Substitutions in a minibinder directed at ribosomal protein bL21

Target, bacterial large ribosomal subunit protein bL21: MFAVIKTGGKQYSVTAGDTITVMALEGAAGDKITFDEVLFVGAEGSAKIGAPLVAGASVTGEIAEQARSPKTLSFKKRRRQNSKRKRGHRQDLTIVRITGIEAGA

Starting binder, 63 residues: SEEEAEEEIRMIRRILARIFELIMELIEELREGEDVDPEQTRRTIIRLIRFAIRLIRRMLRRQ

The site lay mainly on target strands. The binder's two helices covered a hydrophobic patch around target F2 and F40 and a more polar stretch from target K10 to S13, while their connecting loop rested against target T21 to M23. All structures and binding changes described here were computational predictions, not experimental observations. Each variant was built from, and compared with, the best design so far, called the template. Residues not marked as the target's belong to the binder.

The first variant combined D35A, at a loop position without steady contact, with Q40N in helix 2, where Q40 had touched target I20 and hydrogen-bonded to the target T21 backbone. When these were introduced, predicted binding held steady. N40 instead met target Y12 and the target S13 backbone, apparently an even exchange, and the template was retained.

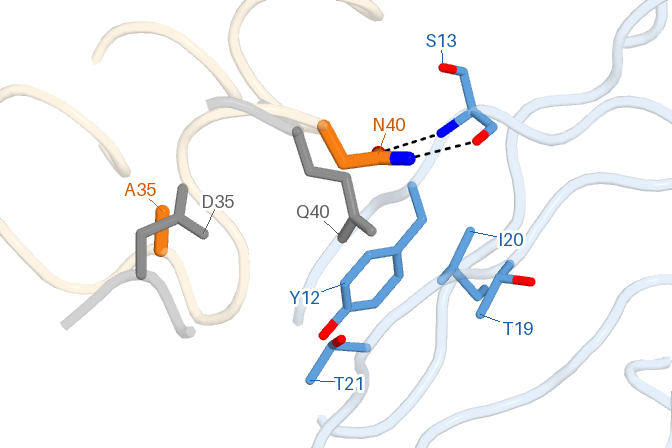
Q40N and D35A near target Y12, S13, I20 and T21, with old side chains gray, new ones orange and target residues blue. Only one of the repeated predictions is pictured each time, with dashes for its possible hydrogen bonds; the text follows the consensus of the predictions, so the two can differ.

V36L altered a loop residue lying against target T21, V22, M23 and L93, and T44Y a helix 2 residue hydrogen-bonded to target S13. The variant was modelled as neither stronger nor weaker and was set aside. L36 kept most of the packing, while Y44 lost the hydrogen bonds but reached target Y12, perhaps in compensation.

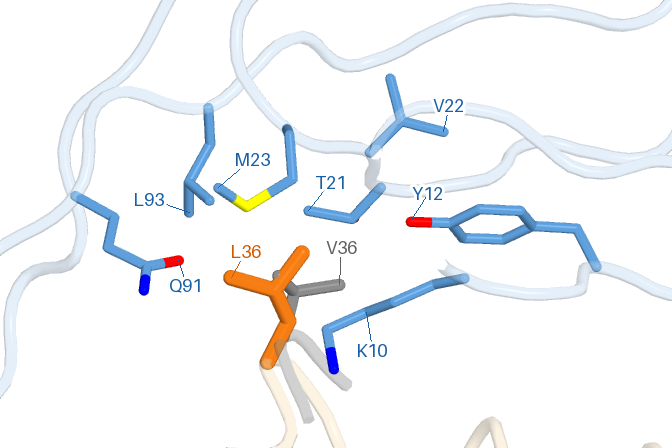
V36L beside target V22, M23, Q91 and L93.

I15Y, R18V and F51Y changed both helices. I15 and F51 had shared target F40 and A47, and R18 had contacted target I49 and P52. Predicted affinity fell sharply. No reliable pose emerged, leaving the cause unresolved.

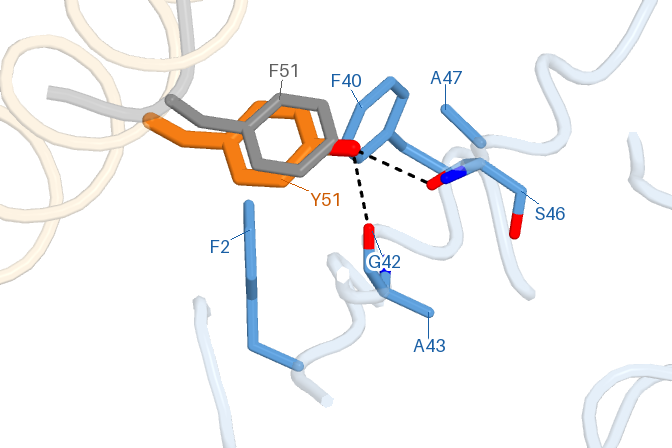
F51Y with target F2, F40, G42 and A47.

D37H replaced a loop residue that grazed target T21. Alongside it, R47E removed a helix 2 arginine that lay against target F2, hydrogen-bonded to target S13 and formed a salt bridge with target D18. Computed binding was down. H37 packed against target T21 and L93, but E47 only brushed target S13, and its negative charge probably suited target D18 poorly.

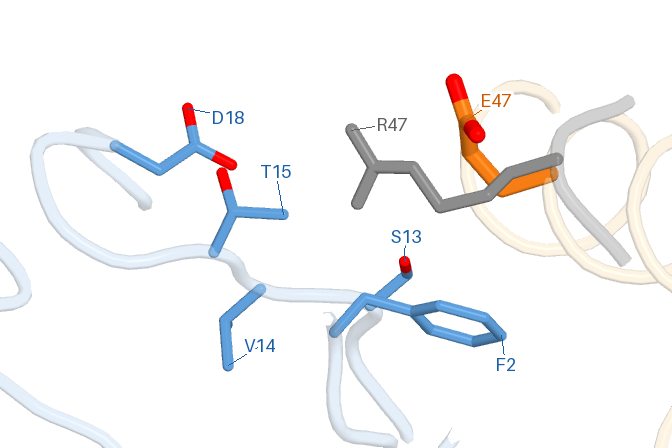
R47E near target F2, S13 and D18.

R47G removed the same arginine, while R58H replaced one farther along helix 2 that bonded to the target G45 backbone. In the model, binding moved downward. Neither new residue held a steady contact, suggesting that lost interactions were costly even without charge reversal.

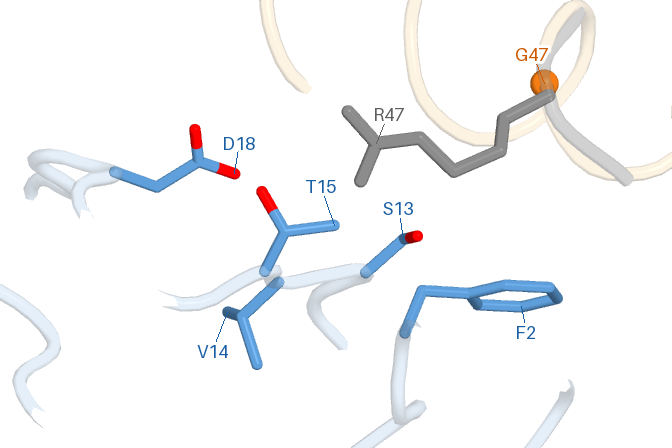
R47G near target F2, S13 and D18.

L26S and E29M in helix 1 came with L60R, away from the interface. L26 had touched target Q11, and E29 had met target K10 and the target Q11 backbone. With these introduced, predicted binding improved, and the variant became the template. S26 hydrogen-bonded to target Q11, M29 lay against target K10 and Q11, and L22 gained packing with target V4 and a backbone hydrogen bond to target Q11. A small polar residue may have let the helix settle closer, although no substitution was tested alone.

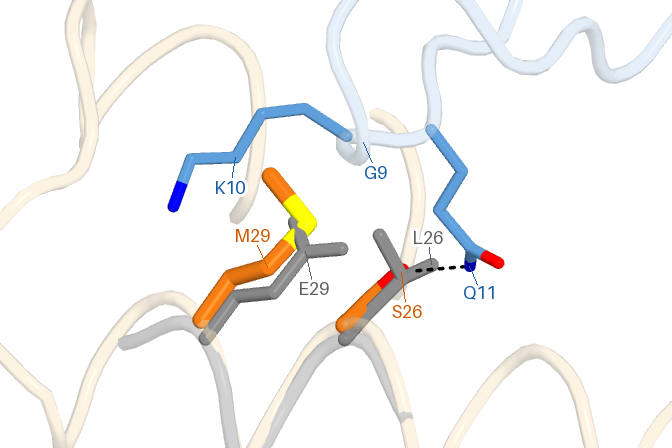
E29M and L26S beside target K10 and Q11.

R18F removed a helix 1 arginine that touched target I49 and now bonded to the backbone of target G50 and P52, while R47M replaced the partner of target S13 and D18. This variant was predicted to be much the weaker binder. F18 met target F40 and I49, and M47 kept only target F2. Hydrophobic contact apparently could not replace the arginines' polar bonds.

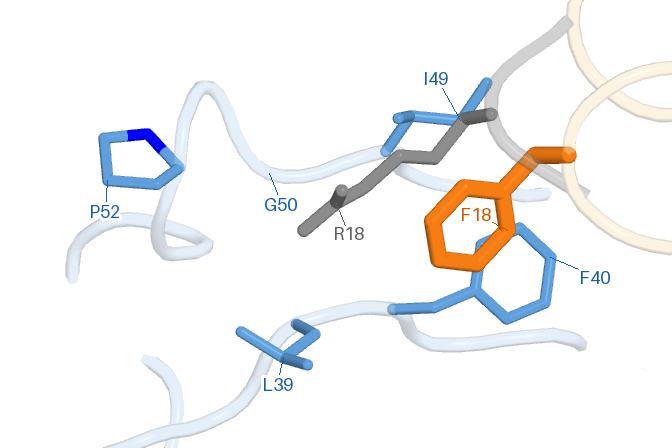
R18F with target F40, I49, G50 and P52.

T44N changed the threonine bonded to target S13, and F51L the ring spanning target F2, F40, G42, A43 and A47. Computed affinity fell steeply. N44 lost the hydrogen bonds, and L51 reached only target F2 and F40. Since the T44Y variant had tolerated losing those bonds, the missing ring seemed the likelier cause.

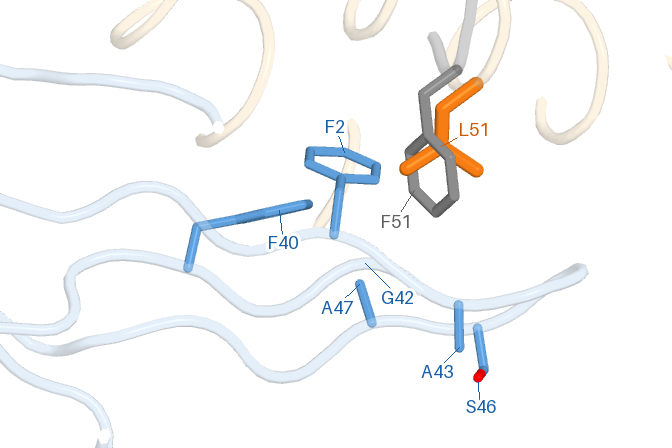
F51L among target F2, F40, G42, A43 and A47.

L22T replaced a helix 1 leucine seated on target V4, L39 and F40, and E34Y a loop residue that skimmed target K10 and Q91. Predicted binding was far down. The model could not place the binder with confidence, so lost hydrophobic packing remained only a plausible explanation.

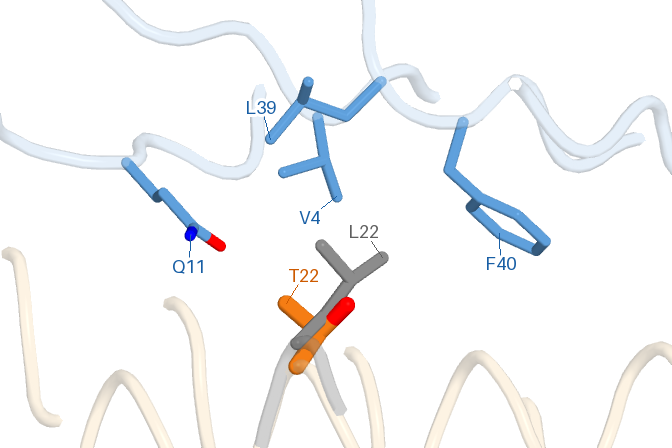
L22T with target V4, Q11, L39 and F40.

S26A removed the hydroxyl bonded to target Q11, and V36E put a charge where valine had packed against target T21 to M23 and L93. Modelled binding moved downward. A26 scarcely reached target Q11, while E36 formed a salt bridge with target K10 and a hydrogen bond with target Y12. These gains apparently did not repay the losses.

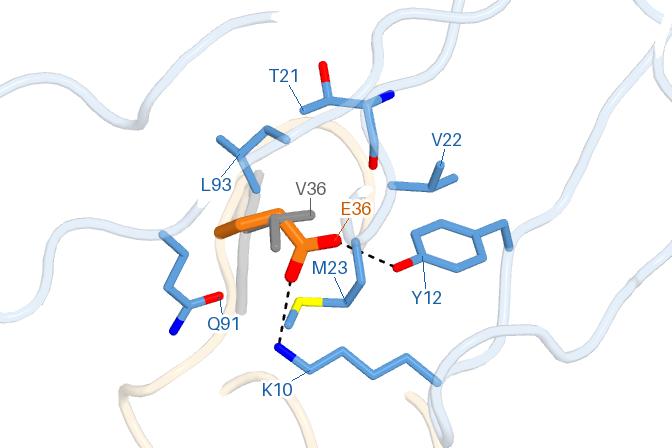
V36E near target K10, Y12, M23 and L93.

I15E changed the isoleucine resting on target F40, A47 and I49, and R47L the arginine linking target F2, S13 and D18. When both entered the template, predicted binding declined greatly. E15 retained only target I49, and L47 only target F2. Charge on a hydrophobic patch and the loss of polar bonds may both have contributed.

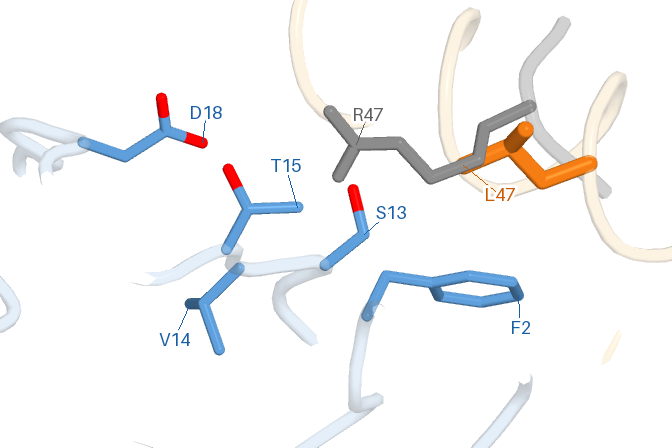
R47L near target F2, S13 and D18.

I19L altered a helix 1 contact with target F40, and F51I replaced the ring lying between target F2 and A47. The variant was computed to bind far more weakly. L19 still touched target F40, but I51 kept only target F2, again suggesting that the broad ring mattered.

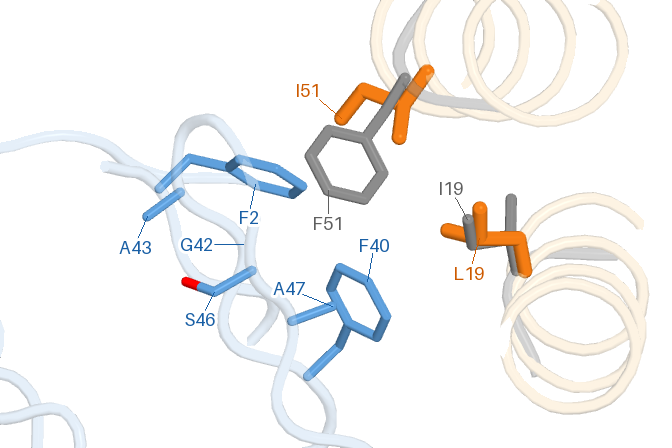
F51I and I19L with target F2, F40 and A47.

R18L replaced the arginine bonded to target G50 and P52, while M29E restored glutamate where methionine had met target K10 and Q11. Predicted affinity fell markedly. E29 gained a salt bridge with target K10, and L18 touched target F40 and I49. Like phenylalanine, leucine offered no side-chain hydrogen bonds, a likely part of the cost.

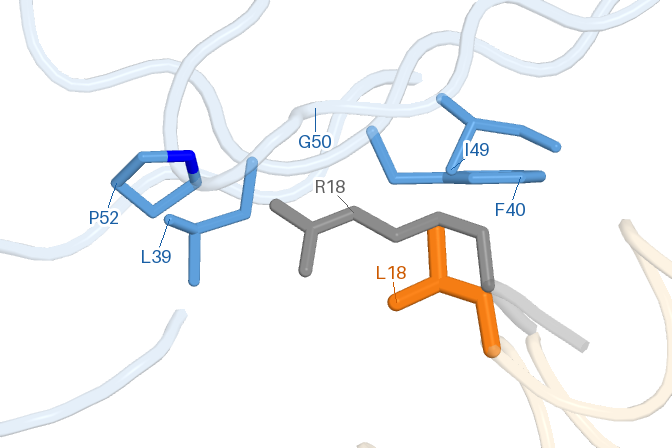
R18L with target F40, I49, G50 and P52.

L22T and V36E were then combined, altering the packing around target F40 and M23, respectively. Computed binding was down substantially. No dependable pose was available to explain this, though both substitutions made hydrophobic contact residues more polar.

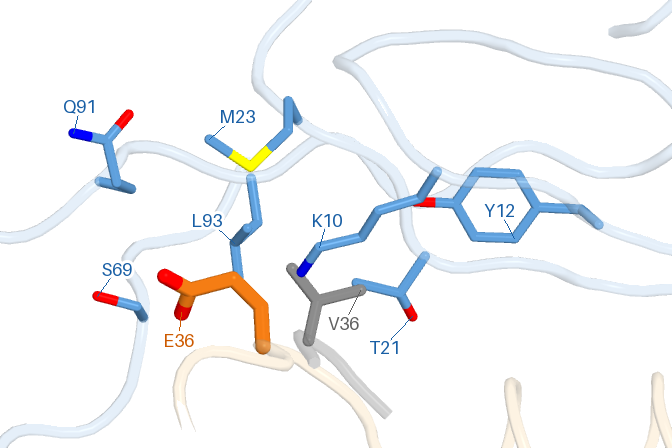
V36E with target K10, Y12, T21, M23 and L93.

Q40N again shortened the glutamine that contacted target I20 and T21, now with I49S at a helix 2 position lacking steady contact. In the model, binding moved upward, and both were carried forward. N40 met target Y12 and bonded to the target S13 backbone, while D37 took over the bond to the target T21 backbone and L48 reached target F40. Engaging both strands may have helped, but the earlier Q40N variant had been neutral, so I49S or the changed template could also have mattered.

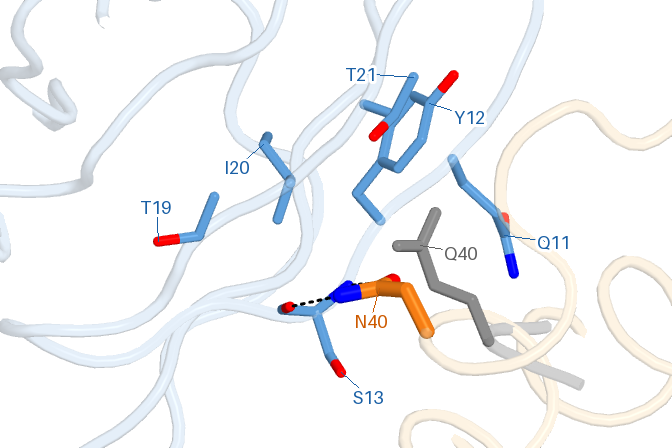
Q40N near target Y12, S13, I20 and T21.

E2Q in helix 1 and D35A in the loop each removed a negative charge that had no steady target contact. With these introduced, predicted binding improved, and the variant became the template. Neither new residue engaged the target, so direct contacts did not explain the gain. E34 formed a salt bridge with target K10, as in the earlier D35A variant, perhaps reflecting a shift in the loop.

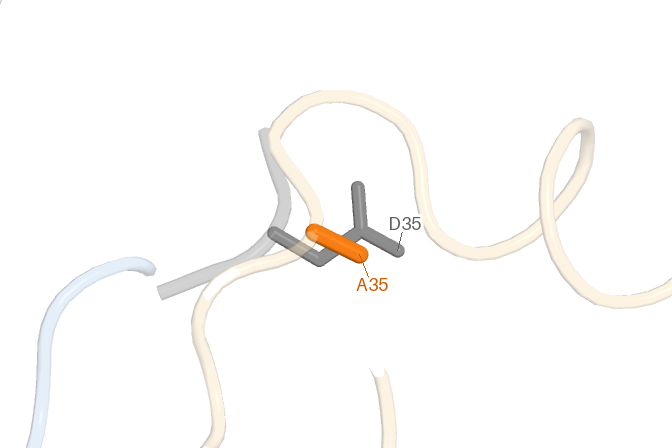
D35A, with no target residue close enough to be drawn.

This design was the best overall and was predicted to bind far better than the start. It carried E2Q, L26S, E29M, D35A, Q40N, I49S and L60R.

Final binder: SQEEAEEEIRMIRRILARIFELIMESIEMLREGEAVDPENTRRTIIRLSRFAIRLIRRMRRRQ

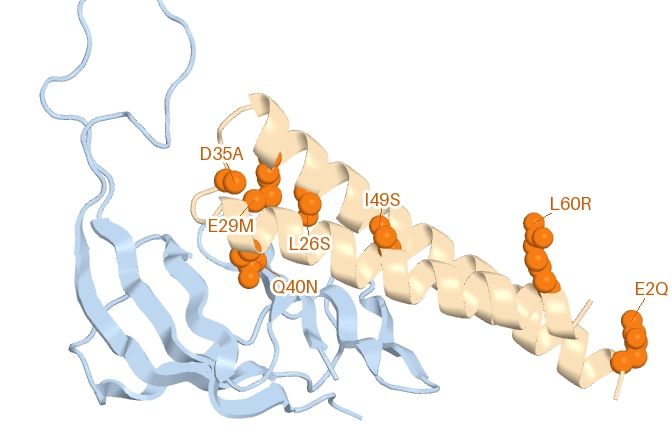
The final complex, with the target pale blue, the binder pale orange and side chains that differ from the start as orange spheres.

Taken together, the predictions favored hydrophobic I15, I19, L22 and L48 with an aromatic F51 over the patch around target F2 and F40. They also favored flanking arginines, R18 for the backbone of target G50 and P52 and R47 for target S13 and D18. Along target K10 to S13, the preferred design placed small hydrogen-bonding residues at 26, 40 and 44, with M29 and E34 beside target K10, while an aliphatic residue at 36 held the loop against target V22 and M23. Because substitutions always came in groups, individual roles remained inferences. With that caveat, the predictions argued against replacing either arginine, exchanging F51 for an aliphatic residue, or placing polar or charged side chains at 15, 22 or 36.